# Shaping a minibinder for a SpoVT-AbrB domain protein

The target, an archaeal SpoVT-AbrB domain-containing protein: MVGENISSVDTKGRVLIPQGLRDALSLKAGERVILELDTATKTIHLSPSHEKKLLRLQIMLDDKPGSLASAATSLAEMGVDLVNTHSHSSDRGEKAVWTVDCNPGKATVQDIKANLGKVWAKLLSAEWE

The starting binder, 92 residues long: MKVRVRLAGHTLDFNFSDKVKEVEVLEGERSVYLKIFIDVKTNRAFTRADIPVLVEIHKQKAKAGIRDFDVYASRGPTDERGYRVLNVLIEV

Modelled complex:
């Protein structure tokens, strides 16, 4: 039954999607969802992803905006389509890790590694998620 | 486009390119969510249109001297006006 439309956010930020709503969307355990914040209404839209697996790259680069720009441009020139990114930056001049979930298109992991190396970025890992 | 946000006691002044036509802001205690609308009329790769935005965010972080700074970015659906949507969450 779709009887519960109120759920609590726990201390880890998790919220139960009521079973009735999951059934209506054919959403199974382990499946991905797309969450998008609607800032005008202060609501979150949730929809089933049904997207194919994404390639997760972890890329080490100098912690500065120019390094990010060069790495991102290299991926774009190879036709790699970025879906999600995450970066952690500091002012200490240390290396940073840029995590990218992508559709690599025709680019192979070897192509990605070689071309990132040309802009002084290091591919640390590439795993399908 | 110029956008000012408050984040964990810092004020960040982003100066995004003229291609950015609108930015929606939701400020939390330790986070800021930005929904960025970019007037891009071609089917260019995601990173080409988004790169200057991400670079500006990291530039202002460095200028403010923030030591911990996480940026999450993902594409949203194209809005009804045809603008490209970039969703950005900044956390400290």
């Amino acid at each position: 039954m779709v009887g519960e439309n109120i759920s609590s956010v726990d201390t880890k930020g998790r919220v139960l999607i009521p079973q009735g709503l999951r059934d209506a969307l054919s959403l199974k355990a382990g499946e991905r969802v797309i969450l998008e914040l609607d800032t005008a209404t202060k609501t979150i839209h949730l929809s089933p992803s049904h997207e194919k697996k994404l390639l997760r790259l972890q890329i080490m680069l100098d912690d500065k905006p120019g390094s990010l720009a060069s790495a991102a441009t290299s991926l774009a020139e190879m036709g790699v389509d970025l879906v999600n990114t995450h970066s952690h930056s500091s002012d200490r001049g240390e290396k940073a890790v840029w995590t990218v979930d992508c559709n690599p298109g025709k680019a192979t992991v070897q192509d990605i590694k070689a071309n990132l190396g040309k802009v002084w970025a290091k591919l640390l890992s590439a795993e399908w998620e | 486009m110029k956008v000012r946000v408050r984040l964990a006691g810092h004020t960040l002044d982003f100066n995004f390119s003229d291609k950015v036509k609108e930015v929606e802001v939701l400020e939390g205690e330790r986070s800021v969510y930005l929904k960025i609308f970019i007037d891009v009329k071609t089917n260019r790769a995601f990173t080409r249109a988004d790169i200057p935005v991400l670079v500006e965010i990291h530039k202002q972080k460095a200028k403010a001297g923030i030591r911990d700074f996480d940026v999450y970015a993902s594409r949203g659906p194209t809005d009804e006006r045809g603008y490209r949507v970039l969703n950005v969450l900044i956390e400290v």

The site centred on a target strand running from D81 to S89, with the loop residues S90 and D91 just beyond it. The binder's strand 5 paired with this strand, its F69, V71 and A73 making backbone hydrogen bonds to the target's S89, S87 and T85. The binder's first helix lay against the target helix carrying L68, A69 and A72, while its strands 3 and 4 reached the target's E36, L37 and T39.

All structures and binding effects described here came from computer prediction, not from experiments at the bench. Each trial was compared with the parent, the best design up to that point.

## The sheet and helix flanking the paired strand

Trial 1 introduced L26F in the binder's strand 3, with no clear change in predicted binding. The leucine had only grazed the target's L37 and K42, whereas the larger phenylalanine packed against both and against T39. Extra contact here was evidently not enough, and the parent kept L26.

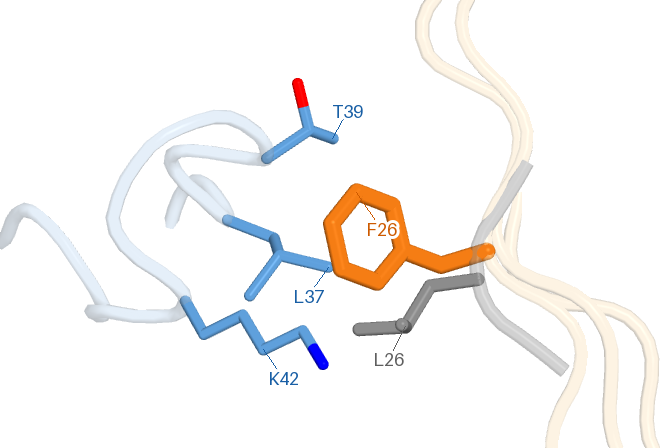
L26F near the target's L37, T39 and K42, with the old side chain gray, the new one orange and target residues blue. Each close-up shows one of several predicted models, with close polar atoms joined by dashes; some don't hold up in repeat predictions, and the text doesn't count them.

Trial 2 made K61L in the binder's helix and was predicted to bind more tightly. The lysine had rested on the target's S89 and S90 and hydrogen bonded to the S90 backbone. Leucine made no lasting target contact, but the backbone of binder R67 now bonded to S89 and S90, and binder H58 packed on target S87. Removing the long lysine may have let the binder's loop settle against the target. This design became the parent.

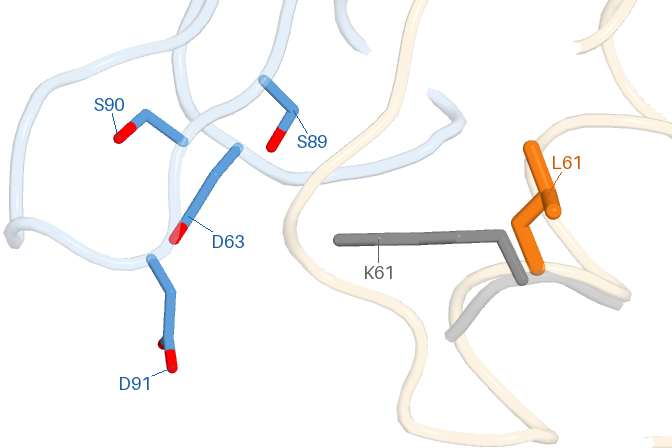
K61L with the target's D63, S89, S90 and D91.

In trial 3, the helix substitution I51V left predicted binding about level. Valine, one methylene group smaller than isoleucine, still packed on the target's A72, so either branched hydrophobic side chain seemed to serve. The parent retained I51.

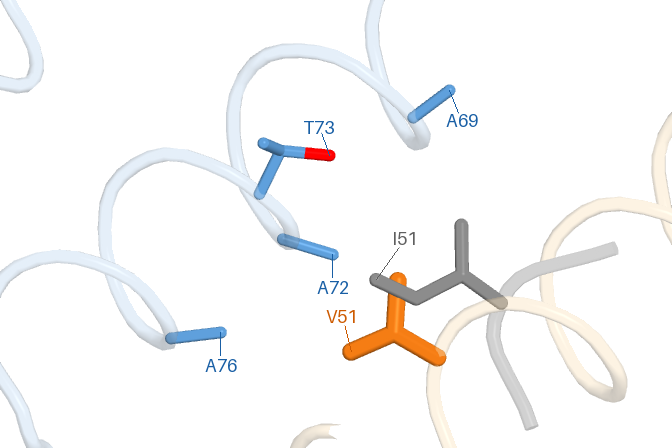
I51V facing the target's A69, A72, T73 and A76.

## Strand 5, its approach loop and the patch at T39

Trial 4 combined Y33M, F69H and V71T, for a predicted loss. In the binder's strand 4, methionine kept the tyrosine's contact with target L37 but lost T39. In strand 5, H69 and T71 preserved the backbone bonds to target S89 and S87, and H69 still packed on S89. Making both positions more polar may have weakened the strand's hydrophobic packing, but the contacts did not single out a cause. The substitutions were dropped.

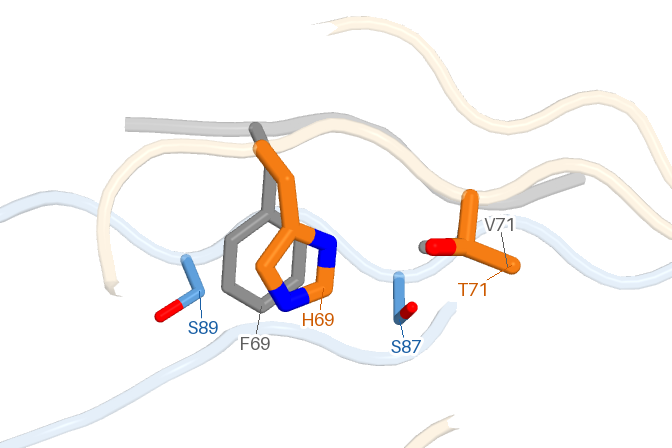
F69H and V71T opposite the target's S87 and S89.

For trial 5, E24R, R48K and D68K together were expected to make little difference. Binder R24 traded the glutamate's hydrogen bond to target T39 for packing, and helix position 48 stayed at the fringe of the site. In the loop, lysine removed the like-charge pairing of binder D68 with target D91, but also lost the packing on D91 and the bond to its backbone. These effects may have offset each other, and the parent stood.

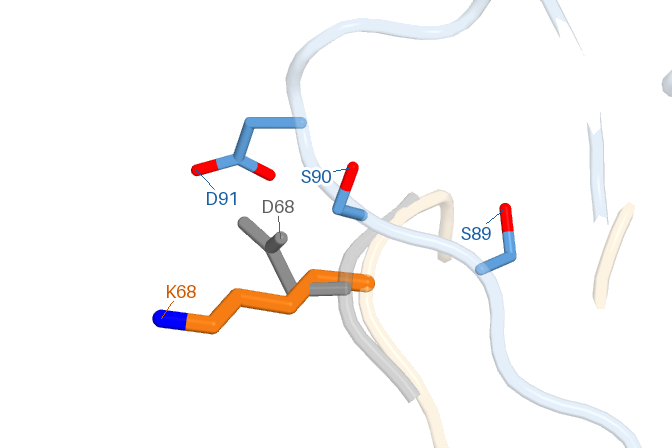
D68K beside the target's S89, S90 and D91.

E24K, Y33F and R44H, in trial 6, gave neither a predicted gain nor a loss. Binder K24 gave up the hydrogen bond to target T39, and H44 lost the arginine's faint contact with target G79, V80 and D81. Binder F33 packed on target L37 and T39 as tyrosine had, suggesting that the hydroxyl was dispensable. None was kept.

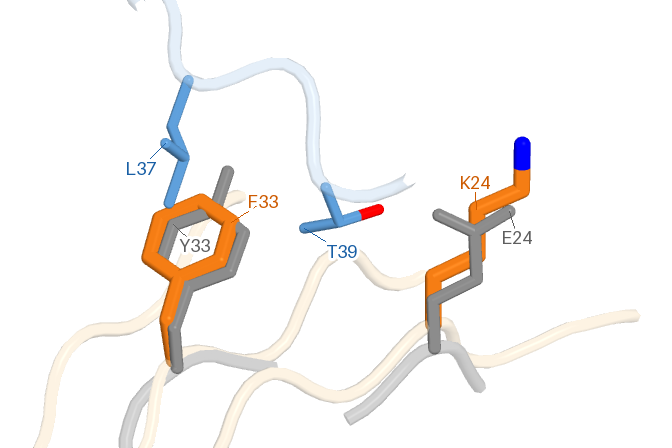
Y33F and E24K near the target's L37 and T39.

Trial 7 brought R44Y, L54W and F69S, a combination expected to hurt. Binder Y44 had no steady target partner, while W54 reached target A72 and L82, where leucine had only brushed L68 and T85. Binder S69 kept its backbone bond to target S89 but no longer packed there, and binder R67 lost its bond to S89 as well. Losing the phenyl ring may have loosened this end of the strand, although the bulky tryptophan could also have been responsible. The parent was retained.

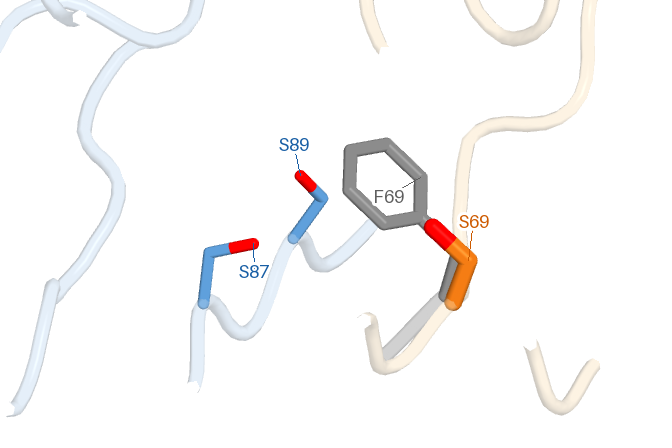
F69S across from the target's S87 and S89.

With R44E, D68N and Y72R in trial 8, predicted binding was essentially unchanged. Binder E44 made no stable target contact. N68 kept the aspartate's contacts, shed its negative charge and added a hydrogen bond to target D91, while R72 packed on target H86 as tyrosine had and also bonded to it. The chemistry looked favorable, yet the set offered no advantage and was not adopted.

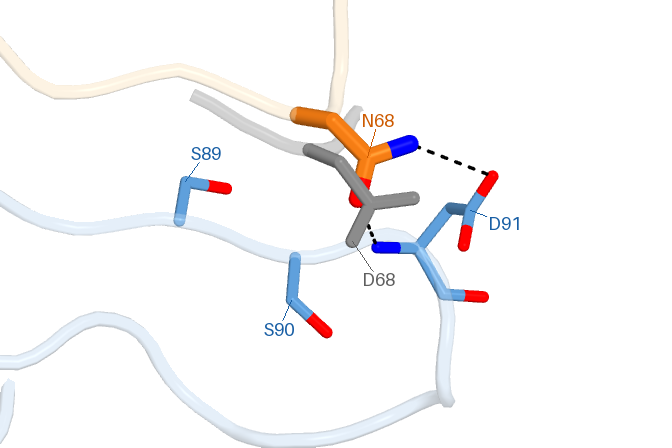
D68N alongside the target's S89, S90 and D91.

Trial 9 joined E24R, D68Y and V71Y and was predicted to bind much more weakly. Binder R24 hardly reached target T39, and Y68 packed on target S90 and D91 without the aspartate's bond to the D91 backbone. Binder Y71 kept its backbone bond to target S87, but binder H58 and D70 lost packing on S87 and H86. Trial 5 had tolerated both E24R and the loss of that D91 bond, so a plausible inference was that a large ring fitted poorly in place of V71. Y68 could not be cleared, and all were discarded.

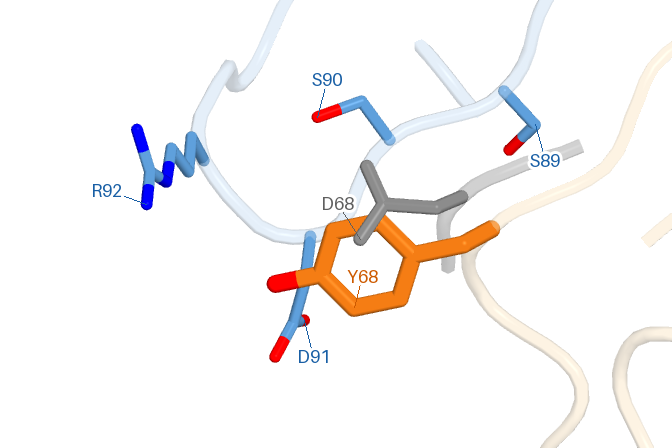
D68Y with the target's S89, S90, D91 and R92.

## The target surface from L82 to H86

Trial 10, with L26R, Y33F and D50Y, produced a predicted gain. Binder R26 packed on target T39 where leucine had met L37, and F33 now touched both only lightly. In the helix, D50 had made no steady target contact, but tyrosine packed on target L82 and T85 and hydrogen bonded to T85 and the V83 backbone. A ring tipped with a hydroxyl suits such a mix of greasy surface and polar groups, making Y50 the likeliest contributor, though it was not tested alone. All three substitutions entered the parent.

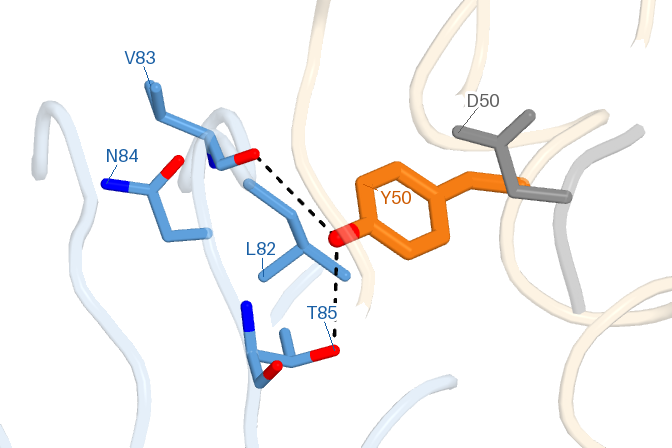
D50Y against the target's L82, V83, N84 and T85.

Y72W, the only substitution in trial 11, had no evident effect on predicted binding. Tryptophan packed on the target's H86 just as tyrosine had, and its larger ring found no further partner. Y72 stayed.

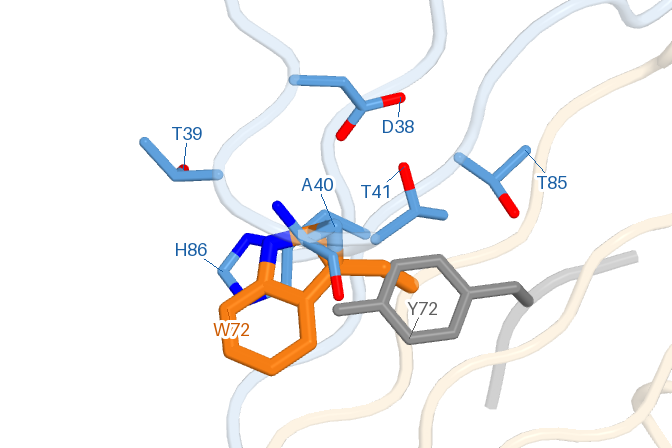
Y72W with the target's D38, T39, A40, T41, T85 and H86.

In trial 12, T42S, P52D and R75L were together expected to help. Binder positions 42, in a loop, and 52, in the helix, had no steady target contact before or after. In strand 5, L75 kept the arginine's backbone bond and packing with target V83, while binder T47 exchanged a bond to the target's L82 backbone for packing on A76. Leucine is a natural neighbor for valine, and removing a proline can steady a helix, but the contacts did not settle the cause. All three were carried forward.

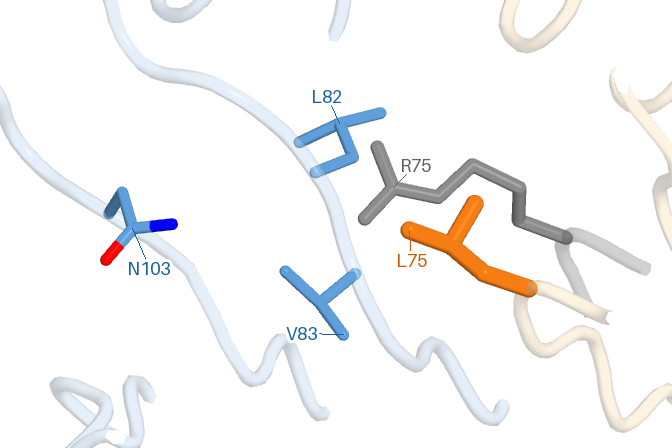
R75L near the target's L82, V83 and N103.

Trial 13 applied Y50S, D68M and S74V and came out as a large predicted loss. Binder S50 lost all of the tyrosine's packing and hydrogen bonds along target L82, V83 and T85. M68 still lay on target S90 and D91 but lacked the bond to the D91 backbone, and V74 packed on target N84, which serine had only skimmed. The vacated tyrosine site was the most likely cause, though not an isolated one. The parent was unchanged.

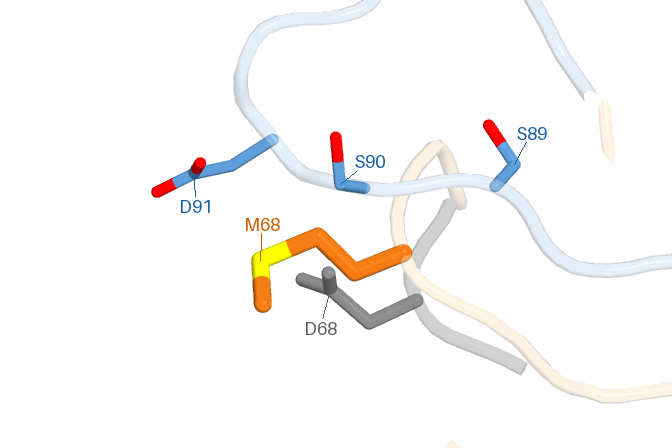
D68M next to the target's S89, S90 and D91.

## Side chains along the paired strand and near E36

The K35R, Q60R and Y72W substitutions of trial 14 were predicted to bind about as tightly as the parent. Binder R35 lost the lysine's salt bridge to target E36 and only brushed L37. Helix position 60 stayed clear of the target, and W72 again rested on target H86. The salt bridge therefore seemed expendable in this setting, but the set was not kept.

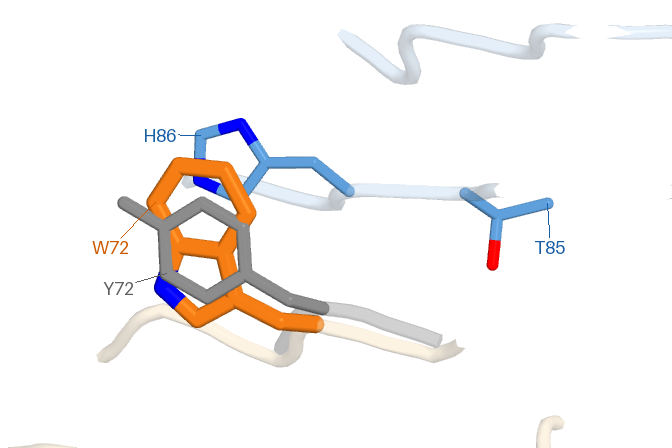
Y72W beside the target's T85 and H86.

Trial 15 carried Y50F, A73H and N87V, which were expected to hurt considerably. Binder F50 still packed on target L82 and T85, but without a hydroxyl it lost the bonds to T85 and the V83 backbone, and it no longer packed on V83. Binder H73 kept its backbone pairing and added a hydrogen bond to target T85, while V87, in strand 6, lost a faint contact with target E36. The missing hydroxyl, crowding by histidine where alanine had been, or both could have accounted for the result. The parent remained.

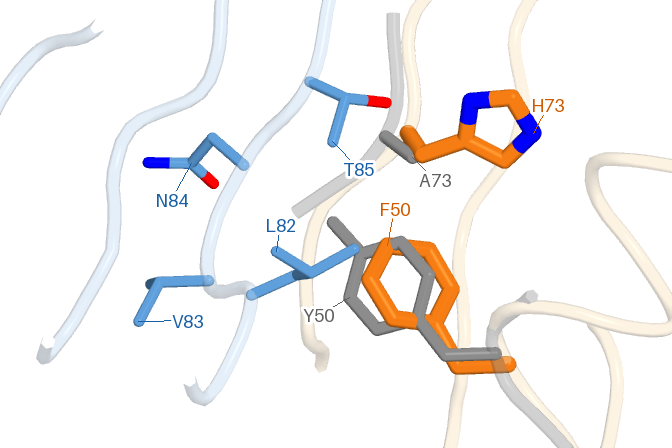
Y50F and A73H around the target's L82, V83, N84 and T85.

K35N, F69S and A73Q made up trial 16, and the predicted loss was large. Binder N35 lost the salt bridge to target E36, S69 lost packing on target S89, and binder D68 came away from target D91. Binder Q73 kept the backbone bond to target T85 and added nothing. Since trial 14 had tolerated losing the salt bridge, suspicion fell on shrinking F69 and enlarging A73, each also part of an earlier predicted loss. None was retained.

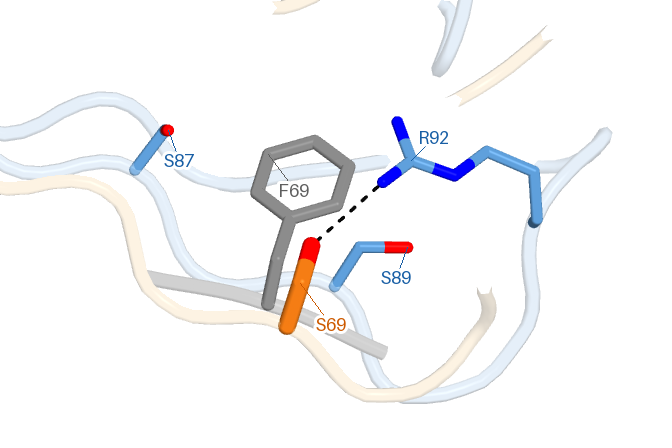
F69S with the target's S87, S89 and R92.

Trial 17 tested Y72L alone, and predicted binding held steady. Leucine packed on the target's H86 in place of tyrosine, so that contact did not appear to need an aromatic ring. The parent kept Y72.

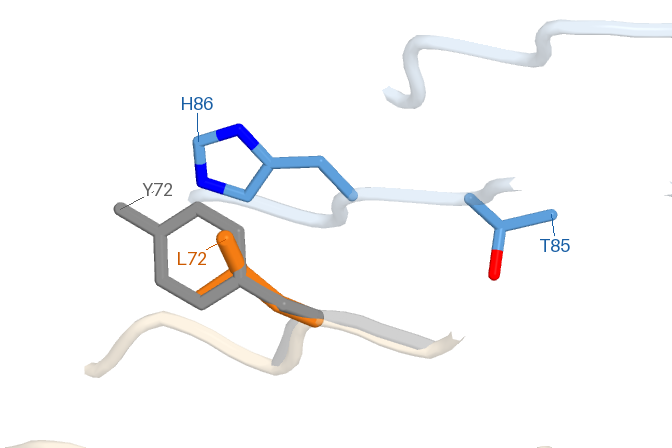
Y72L near the target's T85 and H86.

## What the target wants from a binder

The best design came from trial 12 and carried L26R, Y33F, T42S, D50Y, P52D, K61L and R75L. It was predicted to bind far more tightly than the starting binder, and its interface was modelled with confidence.

Its sequence: MKVRVRLAGHTLDFNFSDKVKEVEVREGERSVFLKIFIDVKSNRAFTRAYIDVLVEIHKQLAKAGIRDFDVYASLGPTDERGYRVLNVLIEV

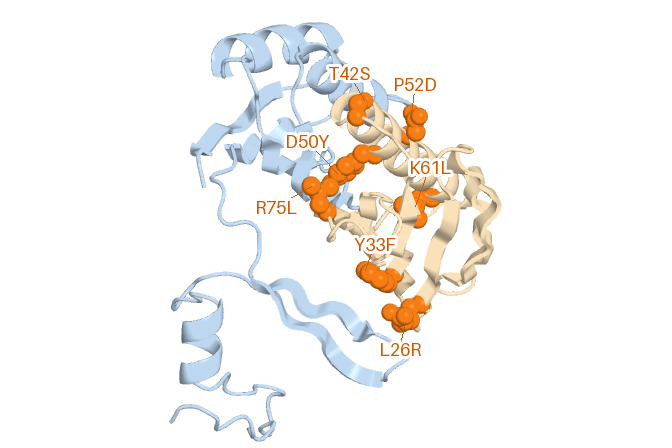
The final complex, with the target pale blue, the binder pale orange and side chains that differ from the start as orange spheres.

The predictions favored a binder strand whose positions 69, 71, 73 and 75 paired with the backbone of target S89, S87, T85 and V83, with binder D70 bonding to target H86 and H88. Along it they favored phenylalanine at 69, valine at 71 and alanine at 73, and leucine suited 75. Polar replacements at 69, a polar or bulky residue at 71 and larger side chains at 73 all accompanied predicted losses despite intact backbone pairing, although always alongside other substitutions.

In the binder's helix, the predictions favored tyrosine at 50, with its ring on target L82 and T85 and its hydroxyl available for hydrogen bonds. Serine and phenylalanine there both appeared in large predicted losses. Isoleucine or valine suited position 51 against target A72, and leucine was preferred to lysine at 61, the only predicted gain traced to a single substitution.

Binder position 72 accepted varied side chains that could cover target H86. Position 68 tolerated aspartate, asparagine or lysine, whereas tyrosine and methionine appeared only in predicted losses. Binder positions 24, 26 and 35, facing target E36, L37 and T39, looked permissive, so the predictions favored preserving the paired strand and Y50 over adding contacts at that rim.